# Fitting an antibody to the charged and nonpolar surface of RSPRY1

How does an antibody grip a surface where flexible, positively charged side chains lie beside prolines and other nonpolar residues? Burying a charge costs its contact with water, while nonpolar groups need a close fit. This site on human RING finger and SPRY domain-containing protein 1 (RSPRY1) poses both problems.

Target: LFLKEGRQLTYEKVNLSSIRAMLNSNDVSEYLKISPHGLEARCDASSFESVRCTFCVDAGVWYYEVTVVTSGVMQIGWATRDSKFLNHEGYGIGDDEYSCAYDGCRQLIWYNARSKPHIHPCWKEGDTVGFLLDLNEKQMIFFLNGNQLPPEKQVFSSTVSGFFAAASFMSYQQCEFNFGAKPF

Starting antibody Fv: VH: QVQLQESGPGLVKPSQTLSLTCSFSGFSLSTHGVYVGWIRQPSGKGLEWLAHISWADYTYYNPSLKSRLTISKDTSKNQVSLKITSVTAADTAVYFCARSPYYGYWFDSWGQGTLVTVSS VL: DIQMTQSTSSLSASVGDRVTITCRASQSIYSYLNWYQQKPGKAVKLLIYMASRLESGVPSRFSGSGSGTDYTLTISSLQQEDFATYFCQQSFDDPYTFGQGTKLEIK

This is the structural model for those sequences.
């Protein structure tokens, strides 16, 4: 999990062995199931369940990918530690001023519980979704199968702390994270 | 049916603050997804986007001018205002306001423009 | 900033001609590209949005195409009222930027 910037993105691996880049089973809402190796999550509850990853980034350019396992409603992106999991109220990642999320089912970008449409088609099982966080230029960029959306910048007006990869899952939704263990 | 009209001072002295008002009818800035923005055109030159503001109070500014610009809205009066501080002769232009019906991605209705001259 | 280049600043044509106006972006803009018409003393008019979508009320002789960095506006049969200046504009990233314009004149 890392990036090197430029017009054409290149990357270098950051050694995260001491942190183990994965979903944080200690920073997760009540009913979300996380795989033993920490890279896959599934919601089996009726509430909107959320998780942050184990690492917080506050400088540089970072990138991770998600493989869509089920094509339903998920909100996947970046959140600070101040983003609260209000899963019983239907609030997920992107539903406060401390988080921003991509929704490939409803074709929306979420920030502060408000959405705007994006031009990507609805995601389907097996699609690769990319999540770029540029802390130098203060922007977030979402990709579907390598196709870039316009940068998202509004979340940086309210945030003063570092970001975690984060996601929220509607009932029966599942995806697999790649924080850099597999090539992008 | 959608109409926008710019109003401004016409003449402003250097170093002062330029204040512009866009008054509009036929739509509401409280409508989901609607933005109103400002674009200017110096004489004999191209168009330059300045700022826009969303129905949800998100503001967007041209980064090269951001330290001098303030955009605000008054939804009950159907008005959007732009202030440009510390003006110079380079700020002499026709100023347009325009509406986006769809998240700022295009501007489907424009005002006629108002000329502002910065001169001593 | 994304630079938008209209390589032709002025173009002469006759009523009935097919006219093509080009616009190039300095990076991919993924069809976040709009075309506007400007006539002296008139409000700027949106013709095409998202590269190829025709704005309501705009005659069907106008069309847009392109992808990536290269985009075109086509007028299939030029009419008297089409003499104007045409601008492309990207809405992919701030600041939104415009091409310098192409003035279409009577031959």
């Amino acid at each position: 999990l890392f990036l090197k910037e430029g017009r054409q993105l290149t990357y270098e691996k950051v050694n995260l062995s001491s942190i183990r880049a994965m979903l944080n089973s200690n920073d997760v809402s009540e009913y979300l199931k996380i795989s033993p190796h920490g890279l896959e999550a599934r919601c089996d509850a009726s509430s909107f369940e959320s998780v942050r990853c184990t690492f917080c980034v506050d400088a540089g350019v970072w990138y991770y990918e998600v493989t869509v396992v089920t094509s339903g409603v998920m909100q996947i992106g970046w959140a600070t530690r101040d983003s609260k999991f209000l899963n019983h109220e239907g609030y997920g990642i992107g539903d406060d001023e401390y988080s921003c999320a991509y929704d490939g089912c409803r074709q929306l970008i979420w920030y502060n519980a408000r959405s705007k449409p994006h031009i990507h088609p609805c995601w389907k099982e097996g699609d690769t979704v990319g999540f770029l966080l540029d802390l130098n230029e203060k922007q977030m960029i979402f990709f579907l199968n390598g196709n870039q959306l316009p940068p998202e910048k509004q979340v940086f007006s309210s945030t003063v702390s570092g970001f975690f990869a984060a996601a929220s899952f509607m009932s029966y939704q599942q995806c697999e994270f790649n924080f850099g263990a597999k090539p992008f | 049916q959608v109409q926008l009209q710019e109003s401004g001072p016409g003449l402003v002295k250097p170093s002062q603050t330029l204040s512009l008002t866009c008054s509009f009818s036929g739509f509401s800035l409280s409508t989901h997804g609607v933005y109103v923005g400002w674009i200017r055109q110096p004489s004999g030159k191209g168009l330059e986007w300045l700022a826009h503001i969303s129905w949800a109070d998100y503001t967007y500014y041209n980064p090269s001018l951001k330290s001098r610009l303030t955009i605000s809205k008054d939804t009950s009066k159907n008005q959007v205002s732009l202030k440009i501080t510390s003006v110079t002769a380079a700020d002499t232009a026709v100023y347009f306001c325009a509406r986006s019906p769809y998240y700022g991605y295009w501007f489907d209705s424009w005002g006629q423009g108002t000329l502002v001259t910065v001169s001593s | 900033d994304i630079q938008m280049t209209q390589s032709t600043s002025s173009l002469s044509a006759s009523v009935g001609d097919r006219v093509t106006i080009t616009c190039r972006a300095s990076q991919s803009i993924y069809s976040y590209l709009n075309w506007y018409q400007q006539k002296p003393g008139k409000a700027v008019k949106l013709l095409i949005y998202m590269a190829s979508r025709l704005e309501s009320g705009v005659p069907s002789r106008f069309s847009g195409s392109g992808s990536g960095t290269d985009y075109t506006l086509t007028i299939s049969s030029l009419q008297q009222e089409d003499f104007a200046t045409y601008f492309c504009q990207q809405s992919f990233d701030d600041p939104y930027t415009f091409g310098q314009g192409t003035k279409l004149e009577i031959k």

All structures and binding effects here are computed rather than measured, and may be mistaken. Numbering is sequential along each chain. Each mutant is made from, and compared with, the best design so far, the incumbent.

## Heavy-chain Y103H/light-chain Y30F

Does this pair of mutations reduce binding?

Prediction: Yes, sharply.

In the incumbent, heavy-chain Y103 in CDR-H3 lies against target K116 and P117, and light-chain Y30 in CDR-L1 meets target Q148. One ring shrinks and the other loses its hydroxyl. The mutant cannot be placed reliably, so its contacts offer no explanation.

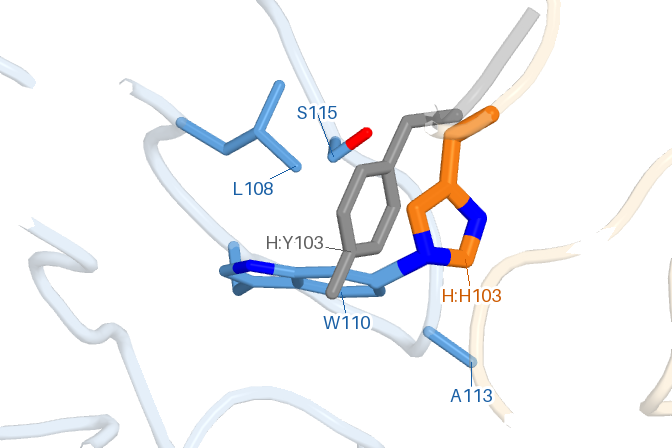
Heavy-chain Y103H, with the old binder overlaid on the new pose, shows the old side chain in gray, the new in orange, and target L108, W110, A113 and S115 in blue. Dashes in these pictures mark polar contacts in a single prediction; only those that persist from model to model count as bonds in the text.

## Light-chain Y30F/D93S

What happens to affinity when Y30F/D93S is introduced?

Prediction: Affinity falls steeply.

Light-chain D93 in CDR-L3 touches target P151 and forms a salt bridge with target K153. Serine cannot supply that charge, which may matter, but the new pose is uncertain and Y30F could also contribute.

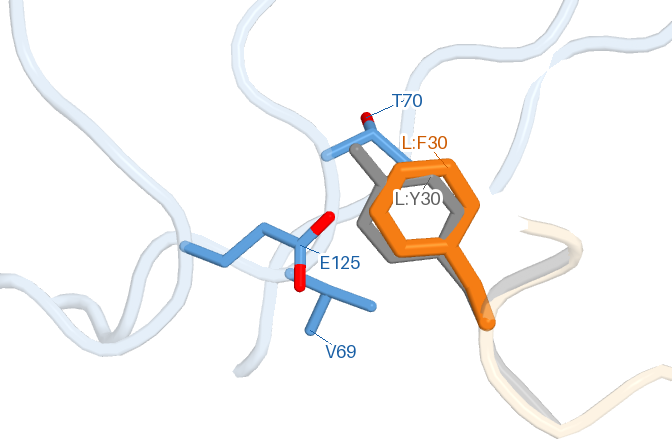
Light-chain Y30F is overlaid on the new pose with target V69, T70 and E125.

## Heavy-chain Y60W/light-chain Y30F

How does this mutant compare with the incumbent?

Prediction: It probably underperforms by a wide margin.

Heavy-chain Y60 in CDR-H2 rests on target Q154, and tryptophan needs more room. Again no dependable pose emerges. Y30F is common to all three mutants so far, which makes it suspect without isolating its effect.

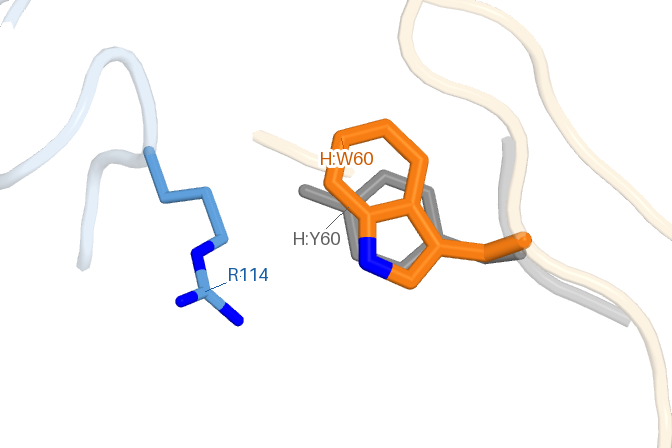
Heavy-chain Y60W is overlaid on the new pose with target R114.

## Heavy-chain S54N/W55T

Tighter or looser binding after S54N/W55T?

Prediction: Much looser.

In CDR-H2, S54 has no stable target contact and W55 only grazes target S115, too little to explain the loss. The large ring may support the loop's shape, but the mutant's pose is too uncertain to tell.

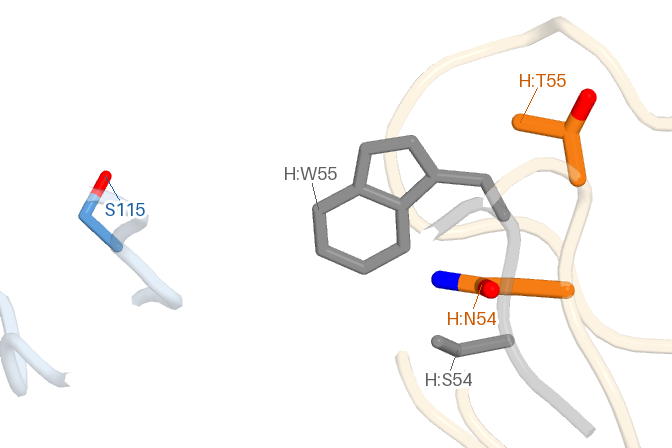
Heavy-chain S54N/W55T appears with target S115.

## Heavy-chain Y102V/light-chain D94Q

Does this pair improve, impair or maintain binding?

Prediction: It likely impairs binding, and the starting design remains the incumbent.

The pose changes. Heavy-chain V102 keeps the tyrosine's contact with target P117 and adds target L108 and S115. Light-chain Q94, however, loses the aspartate's packing and salt bridge with target K153. That loss may outweigh the added packing, though the mutations cannot be judged separately.

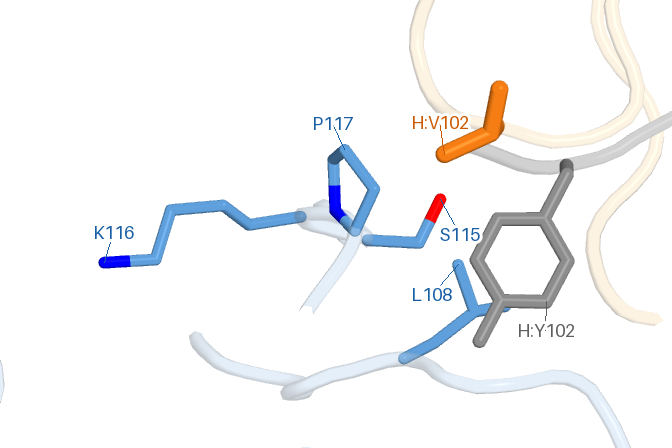
Heavy-chain Y102V is overlaid on the new pose with target L108, S115, K116 and P117.

## Heavy-chain H32E/S54D

Does H32E/S54D reduce binding?

Prediction: No, it increases it, and this mutant becomes the incumbent.

E32 in CDR-H1 brushes target S115 as histidine does, and position 54 still lacks a steady partner. Heavy-chain Y58, though, gains a hydrogen bond to target N112 and packing against target R114. Extra negative charge plausibly suits the target strand bearing R114 and K116, but neither mutation earns the credit alone.

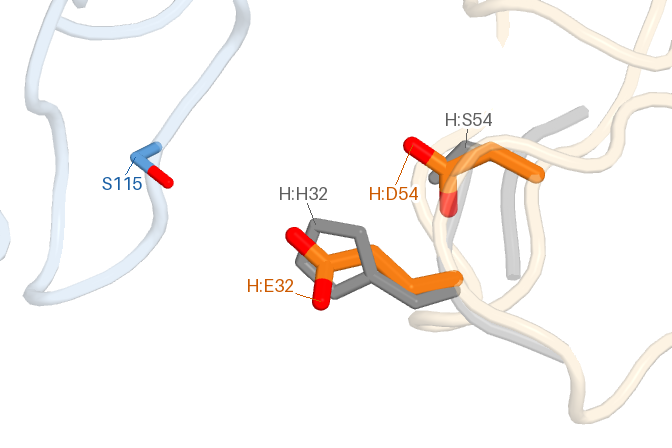
Heavy-chain H32E/S54D appears with target S115.

## Heavy-chain A56Q

What happens to affinity with A56Q?

Prediction: Affinity holds about steady, so the incumbent stays.

Glutamine keeps this CDR-H2 alanine's contact with target R114 and adds a hydrogen bond to it. Light-chain Q27 and D93 pick up target R7, while heavy-chain Y58 leaves target Y111. New polar contacts may only repay the cost of displacing water.

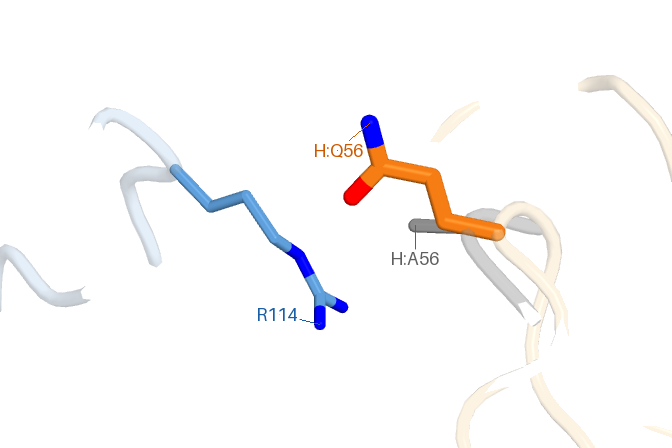
Heavy-chain A56Q appears with target R114.

## Light-chain F92L

Is binding tighter or looser after F92L?

Prediction: Looser.

The CDR-L3 phenylalanine spans target Q148, L149 and P150, whereas leucine reaches only P150. Heavy-chain Y60 gains a hydrogen bond to target Q154, and heavy-chain Y58 loses target Y111. This target loop seems to need a broad ring as well as nonpolar character.

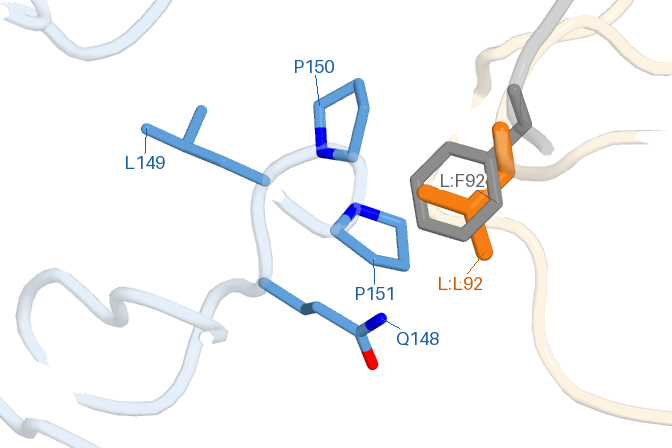
Light-chain F92L appears with target Q148, L149, P150 and P151.

## Heavy-chain A56D

How does A56D fare against the incumbent?

Prediction: It probably outperforms it, and is carried forward.

Aspartate retains the packing against target R114 and adds a salt bridge. Neutral glutamine reaches the same arginine without a net benefit, so complementary charge is the likely advantage.

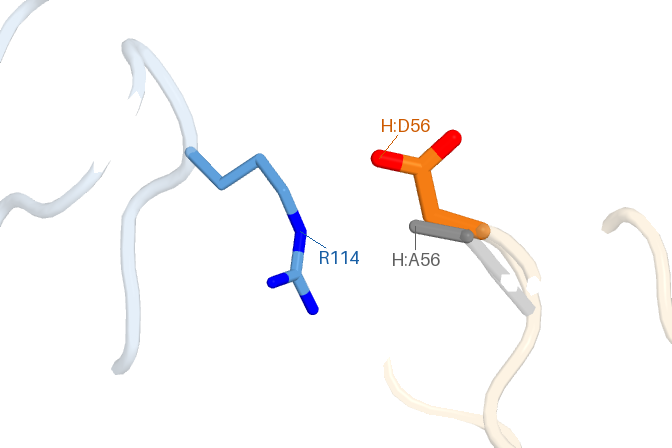
Heavy-chain A56D appears with target R114.

## Heavy-chain Y60E

Would Y60E improve, impair or maintain binding?

Prediction: It likely impairs it.

Glutamate gives up the tyrosine's contact with target Q154 and finds no lasting partner. Target R114 also loses a salt bridge to heavy-chain D54 and packing with heavy-chain W55 and Y58, all present in the incumbent. New light-chain contacts with target R7 and N147 apparently cannot compensate. Tyrosine may help seat CDR-H2.

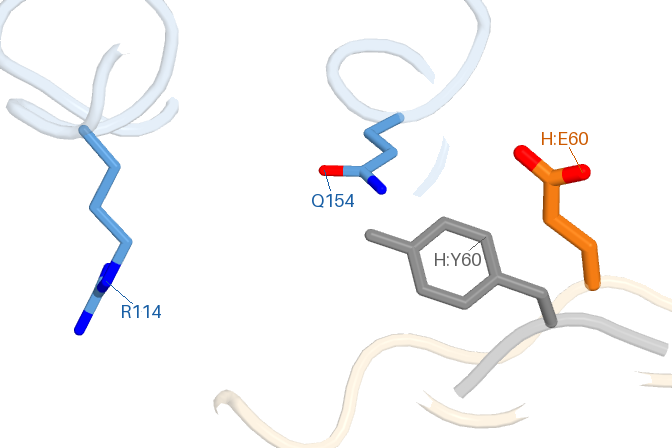
Heavy-chain Y60E appears with target R114 and Q154.

## Light-chain M50W

Does M50W reduce binding?

Prediction: No, it increases it, giving a new incumbent.

In CDR-L2, methionine scarcely reaches target I119, while tryptophan packs against it. Hydrogen bonds to the target backbone also appear, from heavy-chain Y105 to P117 and from light-chain Y32 to I119. The larger ring probably fills spare room and settles its neighbours.

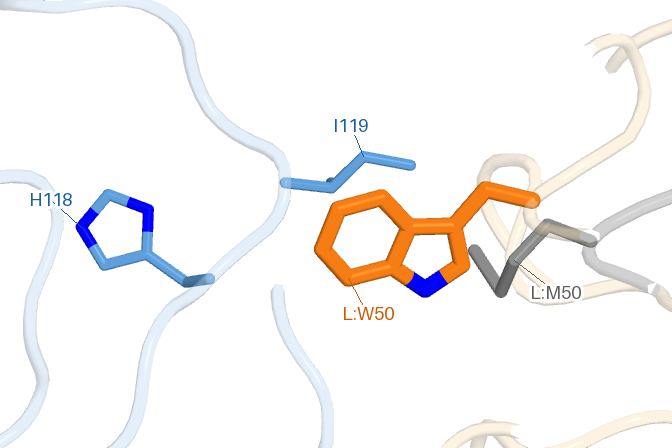
Light-chain M50W appears with target H118 and I119.

## Heavy-chain Y103D/light-chain S28K

What happens to affinity when both are introduced?

Prediction: Affinity falls.

Heavy-chain D103 forms a salt bridge with target K116 but loses the ring's contact with target P117. Heavy-chain Y58 and Y105 lose their hydrogen bonds, and heavy-chain D56 its packing against target R114. Light-chain position 28 has no stable contact either way. Lost packing plausibly outweighs the charge pair, although S28K may contribute.

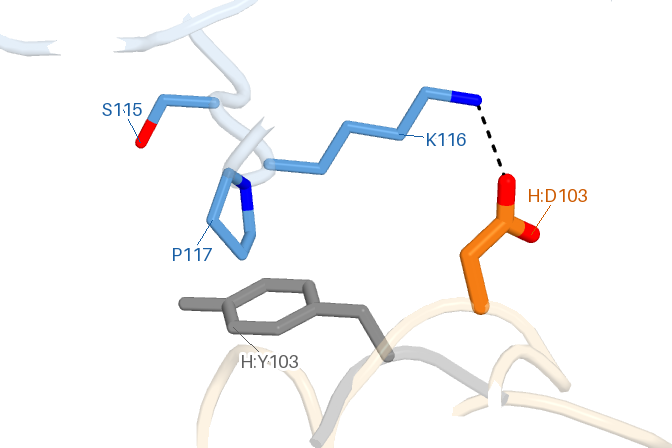
Heavy-chain Y103D appears with target S115, K116 and P117.

## Light-chain Q27I

How does Q27I measure up to the incumbent?

Prediction: It probably matches it, and is not kept.

Neither side chain at this CDR-L1 position holds the target steadily. Light-chain Y30 gains contact with target H120, to no evident benefit.

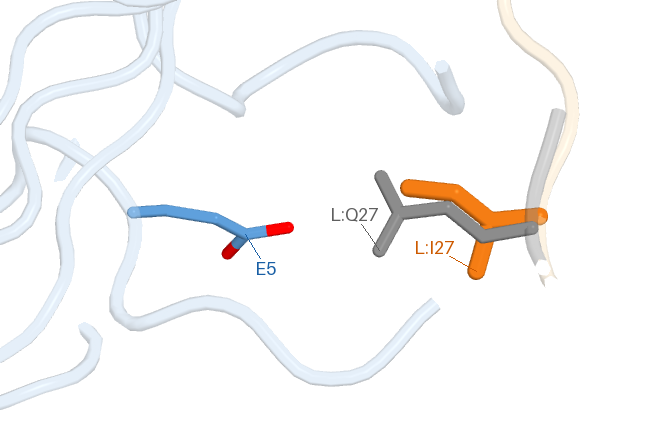
Light-chain Q27I appears with target E5.

## Light-chain Y30W/D93Y

Tighter or looser after Y30W/D93Y?

Prediction: Looser.

W30 preserves contact with target N147 and Q148, and Y93 with target P151. Target K153, however, loses its salt bridges to both light-chain positions 93 and 94. That is the likeliest cause, though Y30W is not tested alone.

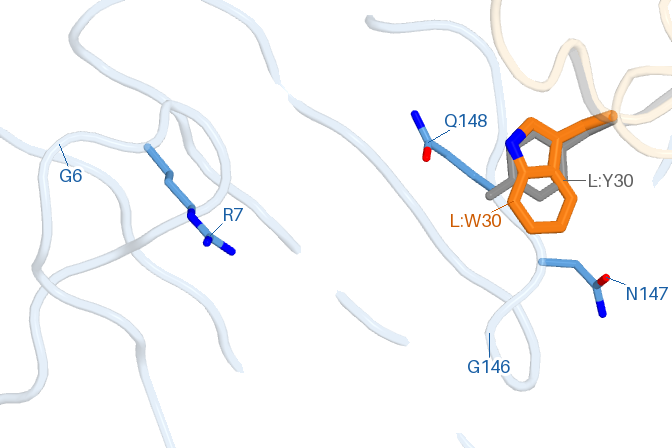
Light-chain Y30W appears with target G6, R7, G146, N147 and Q148.

## What does this target want?

The best design carries heavy-chain H32E/S54D/A56D and light-chain M50W, and is predicted to bind far better than the start.

Final design: VH: QVQLQESGPGLVKPSQTLSLTCSFSGFSLSTEGVYVGWIRQPSGKGLEWLAHIDWDDYTYYNPSLKSRLTISKDTSKNQVSLKITSVTAADTAVYFCARSPYYGYWFDSWGQGTLVTVSS VL: DIQMTQSTSSLSASVGDRVTITCRASQSIYSYLNWYQQKPGKAVKLLIYWASRLESGVPSRFSGSGSGTDYTLTISSLQQEDFATYFCQQSFDDPYTFGQGTKLEIK

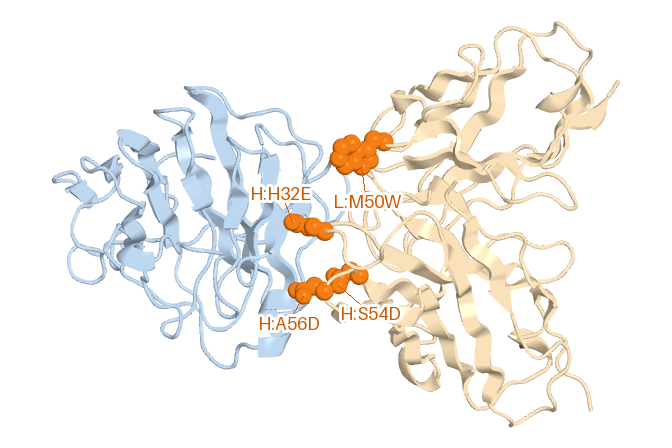
The final complex shows the target in pale blue and the binder in pale orange, with side chains that differ from the start as orange spheres.

The predictions favor acidic side chains at two anchors: heavy-chain D54 and D56 facing target R114, and light-chain D93 and D94 facing target K153. Around these they favor aromatic rings. Heavy-chain W55 and Y58 lie against target R114, and heavy-chain Y102, Y103 and Y105 cover target P117. Light-chain Y32 and W50 meet target I119, while light-chain Y30 and F92 line the target loop from N147 to P150.

They disfavor trading the ring at heavy-chain 60 for an acid or shrinking light-chain F92. Paired mutations also caution, less directly, against neutralizing the light-chain acids, replacing heavy-chain W55 or Y103, and introducing light-chain Y30F. Negative charge is expected to help where it meets a basic residue without sacrificing aromatic packing.